# Substitution analysis of a minibinder against a RidA family protein

The target was a RidA family protein from a Rhodospirillaceae bacterium.

Target sequence: MVKAVSEYLKGAAEVPHNRTLLFVGAQSPEDGQGQVAGDIGAQAACVWDKVAGALAQKNLEPRHIVSVDIDLVDRADIAVAVKEQERRFRHHVAQTVRITGLADERWRLQVAVVAAVTR

Starting binder sequence: MVYEVHLNGDTVEVIQLSENGGDRMKAVFRLRPDNRIKEAELRLAPGLDFSPEEIEDFIKEALRILKWVLN

Structure prediction before any mutation:
């Protein structure tokens, strides 16, 4: 058993000896047409829709998320970013918010998640 | 990019998934009890091809994921 992951998930639920995780790499606020909304709320909605879509490919839902990484360009957006996360799920997760530059000058945020398959 | 990760005994498998959920590349790490890597395998899906840059990027990400799960 890989100890670190096992210990990380131990307190939330009883976890089988073998485990499957889904790592969803950072999702940009760019939609399928290459468009990026101007406001942080619309960008967050796009990002979380893309996250949900990636989870759905493996029949997972936001309730399966165990870790969230949010990258923001502007610390003033922290409250909005956290609020938009809370609209998608309410359970406790490991959350990290970082203030950093992003690859595209239009992007105000990106989000990466780790989800755990429950059986 | 989405990765499916399997933890099974001393083995960690990292699978890069396509948009439709199929496997693209897989890394299989076999670990010693102290979490050092004893063996590593790279498997590429048949019928696909990959640039050296894509393979390098996958290996880097697979190692980052391995470190995450071992931490």
């Amino acid at each position: 058993m890989v100890k670190a992951v096992s210990e990380y998930l131990k307190g939330a639920a009883e976890v089988p000896h073998n485990r499957t995780l889904l790592f969803v790499g950072a999702q940009s606020p760019e939609d399928g047409q290459g468009q990026v909304a101007g406001d942080i709320g619309a960008q967050a909605a796009c990002v979380w829709d893309k996250v949900a879509g990636a989870l759905a490919q493996k029949n997972l839902e936001p309730r399966h998320i165990v870790s969230v990484d949010i990258d923001l360009v502007d610390r003033a957006d922290i409250a909005v970013a956290v609020k938009e996360q809370e609209r998608r799920f309410r359970h406790h997760v490991a959350q990290t918010v970082r203030i950093t530059g992003l690859a595209d000058e239009r992007w105000r945020l990106q989000v990466a998640v780790v989800a755990a398959v429950t059986r | 990019m989405v990765y499916e990760v399997h933890l099974n005994g001393d083995t960690v498998e990292v699978i890069q998934l396509s948009e439709n959920g199929g496997d693209r590349m897989k890394a299989v790490f076999r670990l010693r009890p102290d979490n050092r890597i004893k063996e590593a395998e790279l498997r590429l899906a048949p019928g696909l091809d990959f640039s050296p840059e894509e393979i390098e990027d996958f290996i880097k990400e697979a190692l980052r994921i391995l470190k995450w799960v071992l931490n």

All structures and outcomes described here were computed, not measured.

## 1. Mutant H6N/L7V

In the binder's first strand, H6 hydrogen-bonded to and packed against target T20, while L7 touched target V2, V5 and R19 and paired with the R19 backbone. H6N/L7V was predicted to be deleterious relative to the starting design. N6 kept only the hydrogen bond, V7 reached only R19, and binder V69 lost contact with target V5 and F23. Reduced packing was a plausible cause, although neither substitution was isolated.

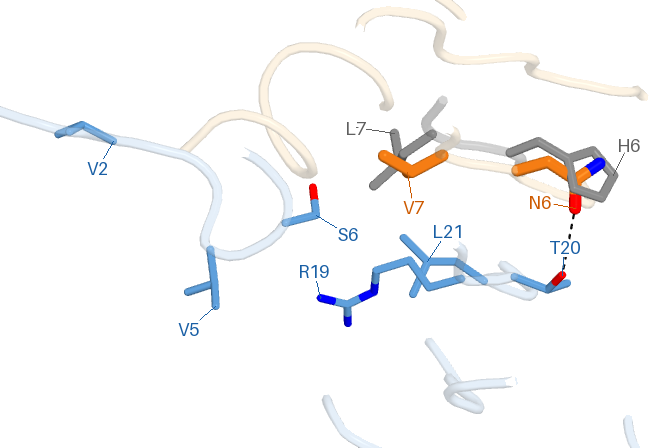
H6N/L7V with target V2, V5, S6, R19, T20 and L21, showing old side chains in gray, new ones in orange and target residues in blue. Dashes in these pictures mark polar contacts in a single prediction; only those that persist from model to model count as bonds in the text.

## 2. Mutant E4L/L7V

L7V was next paired with a substitution at binder E4, a first-strand residue that touched target T20 and formed a salt bridge with target K58. The calculation favored E4L/L7V, which became the running best. L4 packed against target L22 instead, V7 retained only the R19 contacts, and binder V69 left target V5. A new hydrophobic contact may have outweighed the lost salt bridge, but the gain could be assigned only to the pair.

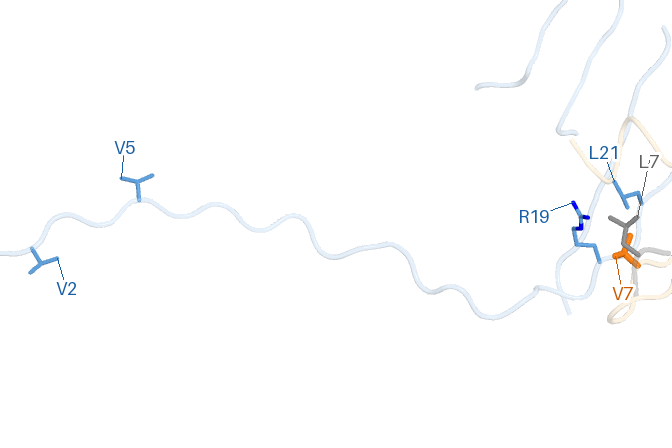
L7V with target V2, V5, R19 and L21.

## 3. Mutant H6T

Threonine replaced binder H6, which still offered target T20 both packing and a hydrogen bond. H6T was disfavored against the running best. T6 preserved the packing alone, suggesting that its shorter side chain could not position a polar group as usefully as histidine did.

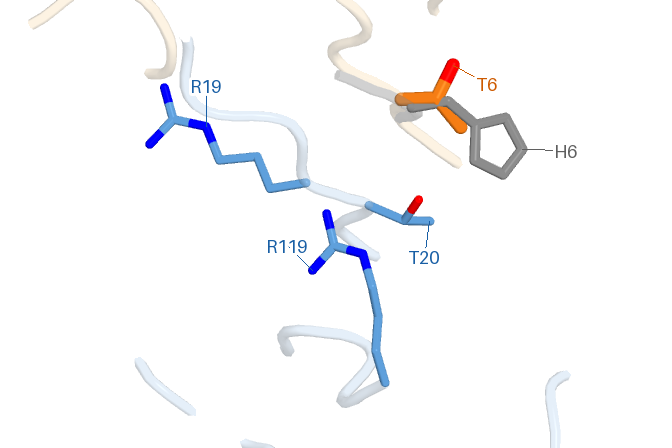
H6T beside target R19, T20 and R119.

## 4. Mutant H6A

H6A reduced the same partner of target T20 to a methyl side chain. It was predicted to be strongly deleterious. A6 only grazed target R19 and T20, although binder L4 gained contact with T20. Losing both the packing and the hydrogen bond probably explained why alanine cost more than threonine.

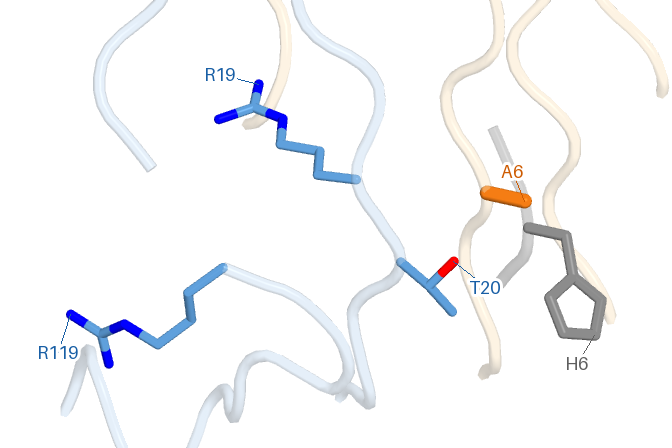
H6A beside target R19, T20 and R119.

## 5. Mutant M1N/I65T

The binder's terminal M1 formed a backbone hydrogen bond with target G25, and I65, in the binder's helix, rested against target F23. The calculation strongly disfavored M1N/I65T. Both interactions persisted, so the contacts did not explain the result, though polar threonine may have been a poorer neighbor for the aromatic ring.

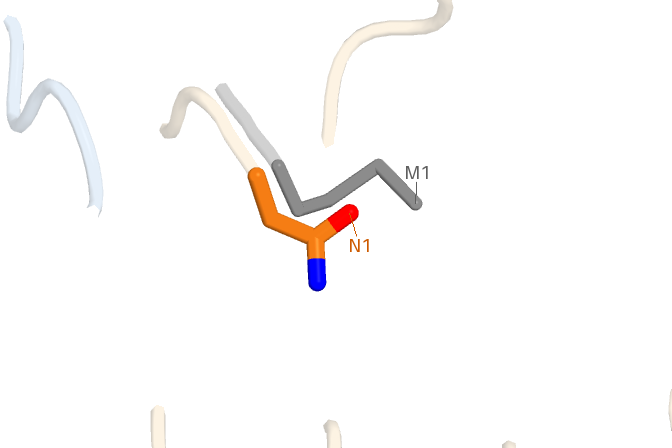
M1N, with no target residue near enough to be drawn.

## 6. Mutant H6L/N8H/W68Y

Binder H6 and N8 packed against and hydrogen-bonded to target T20 and N18, respectively, while helix residue W68 lay against target F23 and V114. The triple substitution was predicted to be deleterious. The binder shifted, and its V69 gained contact with target L21. L6 kept only the packing, H8 merely brushed target P16, H17 and N18, and Y68 touched F23 without reaching V114. The missing hydrogen bonds and the smaller ring could each have contributed.

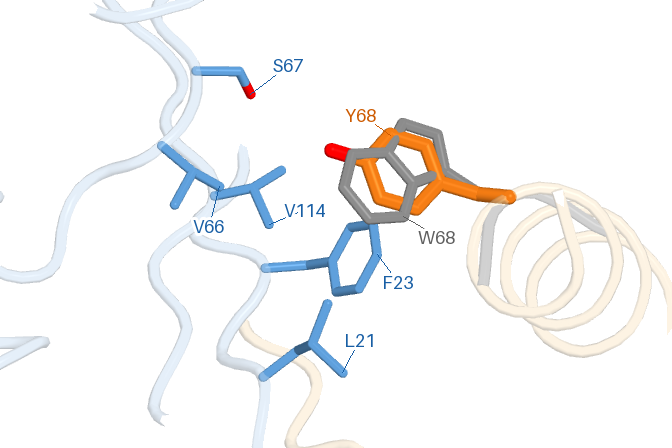
W68Y with target L21, F23, V66, S67 and V114, the old binder superposed on the new pose.

## 7. Mutant N8S

N8S altered only the binder residue that engaged target N18 at the end of the first strand. This mutant was disfavored by the calculation. Serine scarcely reached N18 and was probably too short to reproduce the hydrogen bond and packing of the amide.

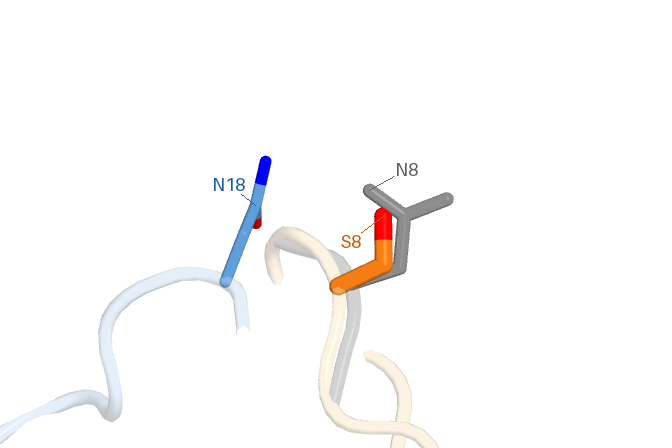
N8S with target N18, the old binder superposed on the new pose.

## 8. Mutant V5K/L17S

Binder V5 paired with the backbone of target L21 and packed against L21 and F23, whereas L17, in the binder's second strand, lightly touched target L22 and K58. V5K/L17S was predicted to be strongly deleterious. The binder could not be placed reliably, leaving its new contacts unknown. A charge on a hydrophobic patch was a likely cause, but an effect of L17S could not be excluded.

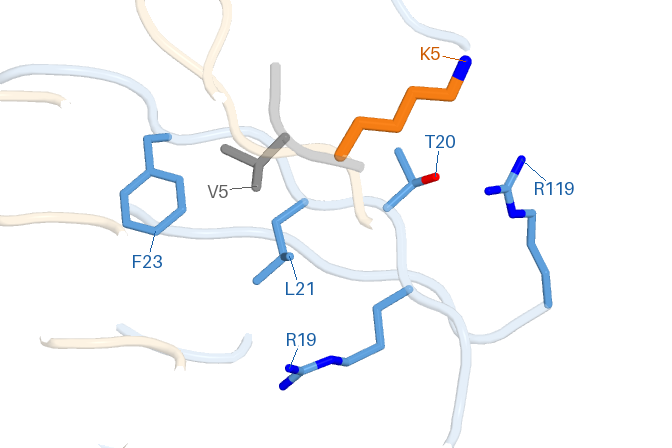
V5K superposed on the earlier design's pose, with target R19, T20, L21, F23 and R119.

## 9. Mutant Y3M/L4S/I65F

Binder Y3 paired with the backbone of target F23, while binder L4 and I65 packed against target L22 and F23, respectively. The calculation heavily disfavored Y3M/L4S/I65F and gave no dependable binding geometry. Serine may have removed useful hydrophobic surface, or phenylalanine may have crowded the helix, but the three effects were inseparable.

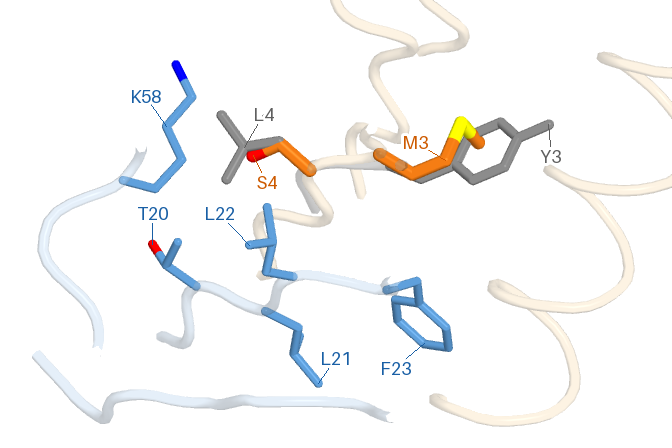
Y3M/L4S superposed on the earlier design's pose, with target T20, L21, L22, F23 and K58.

## 10. Mutant V2T

Near the start of the first strand, binder V2 sat against target L22 and V24. Its replacement by threonine was predicted to be neutral, and the running best was retained. T2 made the same contacts, presumably because threonine closely resembles valine in size and branching.

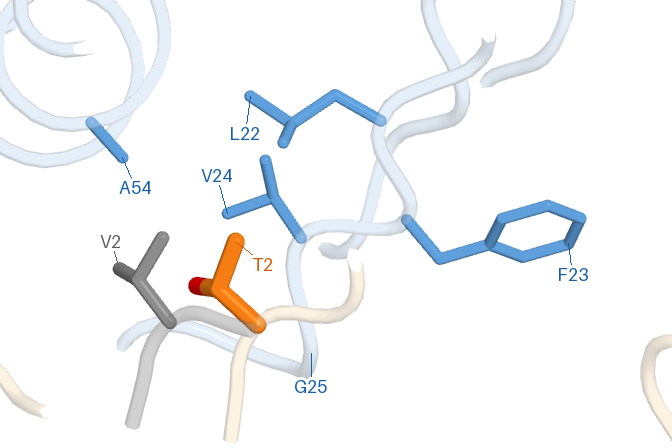
V2T among target L22, F23, V24, G25 and A54.

## 11. Mutant M1Y/V7E/V69F

Binder M1 and V7 made backbone hydrogen bonds with target G25 and R19, respectively; V7 also packed against R19, and binder V69 against target F23. M1Y/V7E/V69F was strongly disfavored. The binder's placement became uncertain, so no salt bridge between E7 and target R19 could be established. Glutamate's weaker preference for strands and the added aromatic bulk were both possible causes.

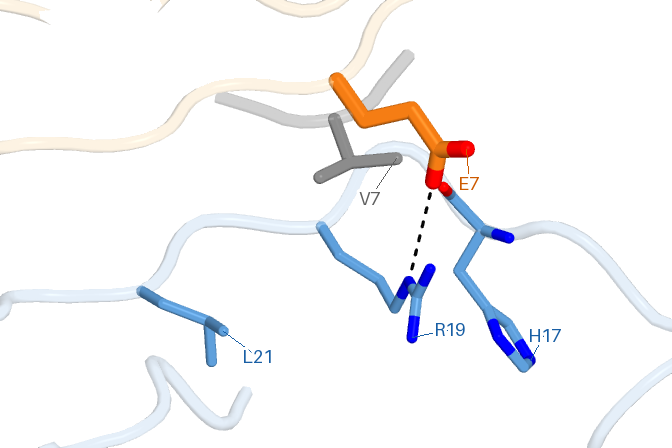
V7E with target H17, R19 and L21.

## 12. Mutant V2M/V7F

Two binder valines were enlarged: V2, which touched target L22 and V24, and V7, which engaged target R19. The combination was predicted to be strongly deleterious. Both positions kept their contacts, with M2 adding target A54 and F7 adding target L9 and L21. Binder L4 and V69 gained target T20 and L21, respectively, while binder N8 stopped packing against target N18. This broader set of contacts did not readily explain the penalty.

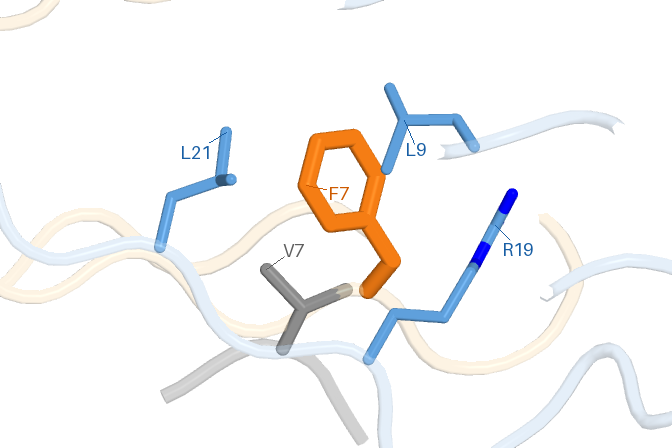
V7F with target L9, R19 and L21.

## 13. Mutant V2Q/V7M/L17P

The same valines, adjoining target L22, V24 and R19, were substituted together with binder L17, a marginal neighbor of target L22 and K58. The calculation disfavored this mutant by a wide margin, and no trustworthy complex emerged. Proline, which lacks a backbone amide hydrogen, may have disrupted the second strand, although Q2 or M7 could also have been responsible.

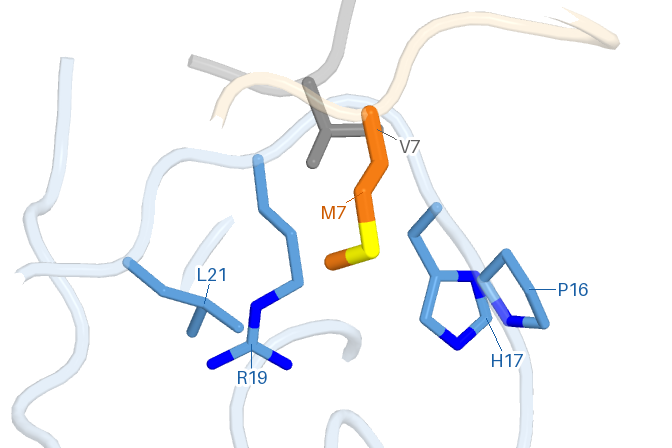
V7M with target P16, H17, R19 and L21.

## 14. Mutant V2M

V2M alone lengthened the binder side chain facing target L22 and V24. It was predicted to be beneficial and joined E4L/L7V in the running best. M2 kept both contacts and extended to target A54; binder W68 gained target S67, and binder N8 lost its packing against target N18. Flexible methionine probably filled hydrophobic space beyond the reach of valine or threonine. This result also implicated V7F in the penalty of mutant 12, perhaps through excess bulk.

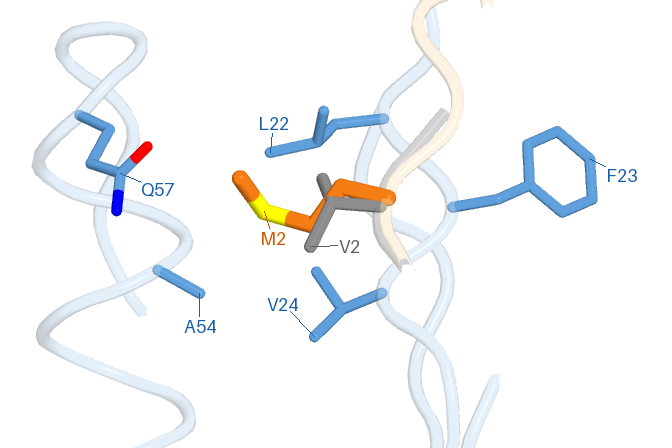
V2M among target L22, F23, V24, A54 and Q57.

## 15. Mutant V7W/L17E

Binder V7 still packed against and paired with target R19, and binder L17 only skimmed target L22 and K58. V7W/L17E was strongly disfavored by the calculation. In a shifted pose, E17 formed a salt bridge with K58 and binder L4 touched target T20, but W7 kept only its backbone bond. Binder G9 and V69 lost backbone hydrogen bonds to target N18 and R19, respectively. As with phenylalanine, a large ring at position 7 may have fitted poorly, though L17E was not tested separately.

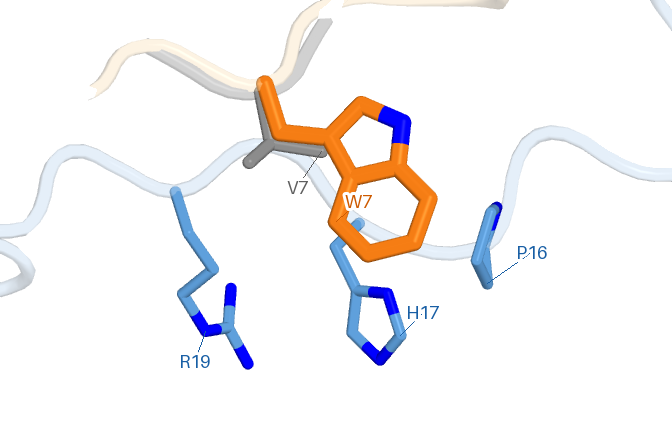
V7W with target P16, H17 and R19, the old binder superposed on the new pose.

## 16. Mutant N20K/E39K/R43E

Binder N20 lay in a loop, and E39 and R43 in the fourth strand; none made persistent contact with the target. N20K/E39K/R43E was predicted to be beneficial and was carried forward. K20 only grazed target Q57, and K39 and E43 still lacked stable target contacts. Binder L17 now packed against target K58, the backbone of binder G21 hydrogen-bonded to that lysine, and binder W68 left target S67. The benefit may have been indirect, through loop positioning or charge distribution, and could not be traced to one substitution.

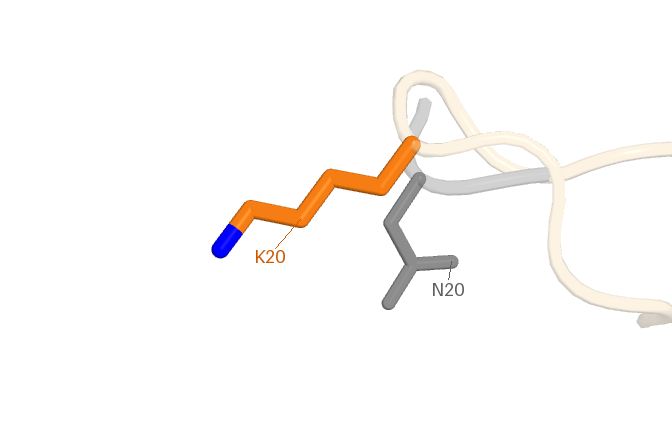
N20K, with no target residue near enough to be drawn.

## The final design and the preferences of the target

Final binder sequence: MMYLVHVNGDTVEVIQLSEKGGDRMKAVFRLRPDNRIKKAELELAPGLDFSPEEIEDFIKEALRILKWVLN

The best design overall carried V2M/E4L/L7V/N20K/E39K/R43E. It was strongly favored over the starting design, and its interface was predicted with confidence.

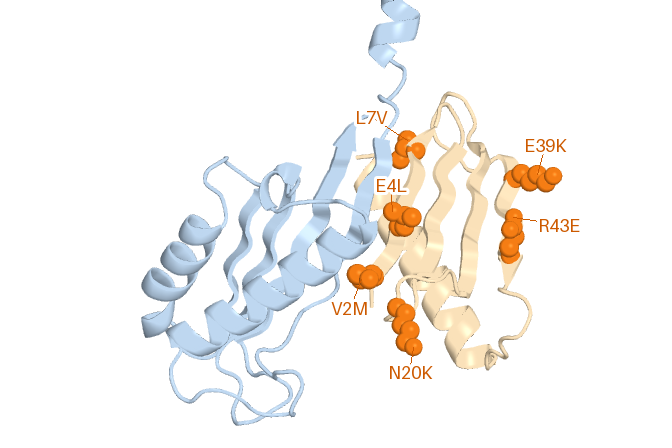
The final complex, with the target in pale blue, the binder in pale orange and side chains differing from the start as orange spheres.

The predictions favored a binder that paired edge to edge with a target strand, through backbone hydrogen bonds from binder positions 1, 3, 5 and 7 to target G25, F23, L21 and R19. Hydrophobic side chains flanked this pairing. On one side, a long, flexible methionine at binder position 2 covered target L22, V24 and A54, with binder L4 also meeting L22. On the other, binder V5, I65, W68 and V69 gathered around target L21 and F23, although these positions were varied only in combinations.

Histidine was preferred at binder position 6, where it both packed against and hydrogen-bonded to target T20. Asparagine was preferred to serine at position 8, though it was not among the final design's main contacts. Binder L17, E19 and G21 added peripheral contacts with target Q57 and K58.

The calculations argued against shortening binder H6 or replacing compact V7 with a bulky aromatic residue. Less directly, they argued against polar or charged residues at binder positions 4, 5 and 65, and against proline in the second strand. Neither additional contacts nor a new salt bridge guaranteed a predicted improvement.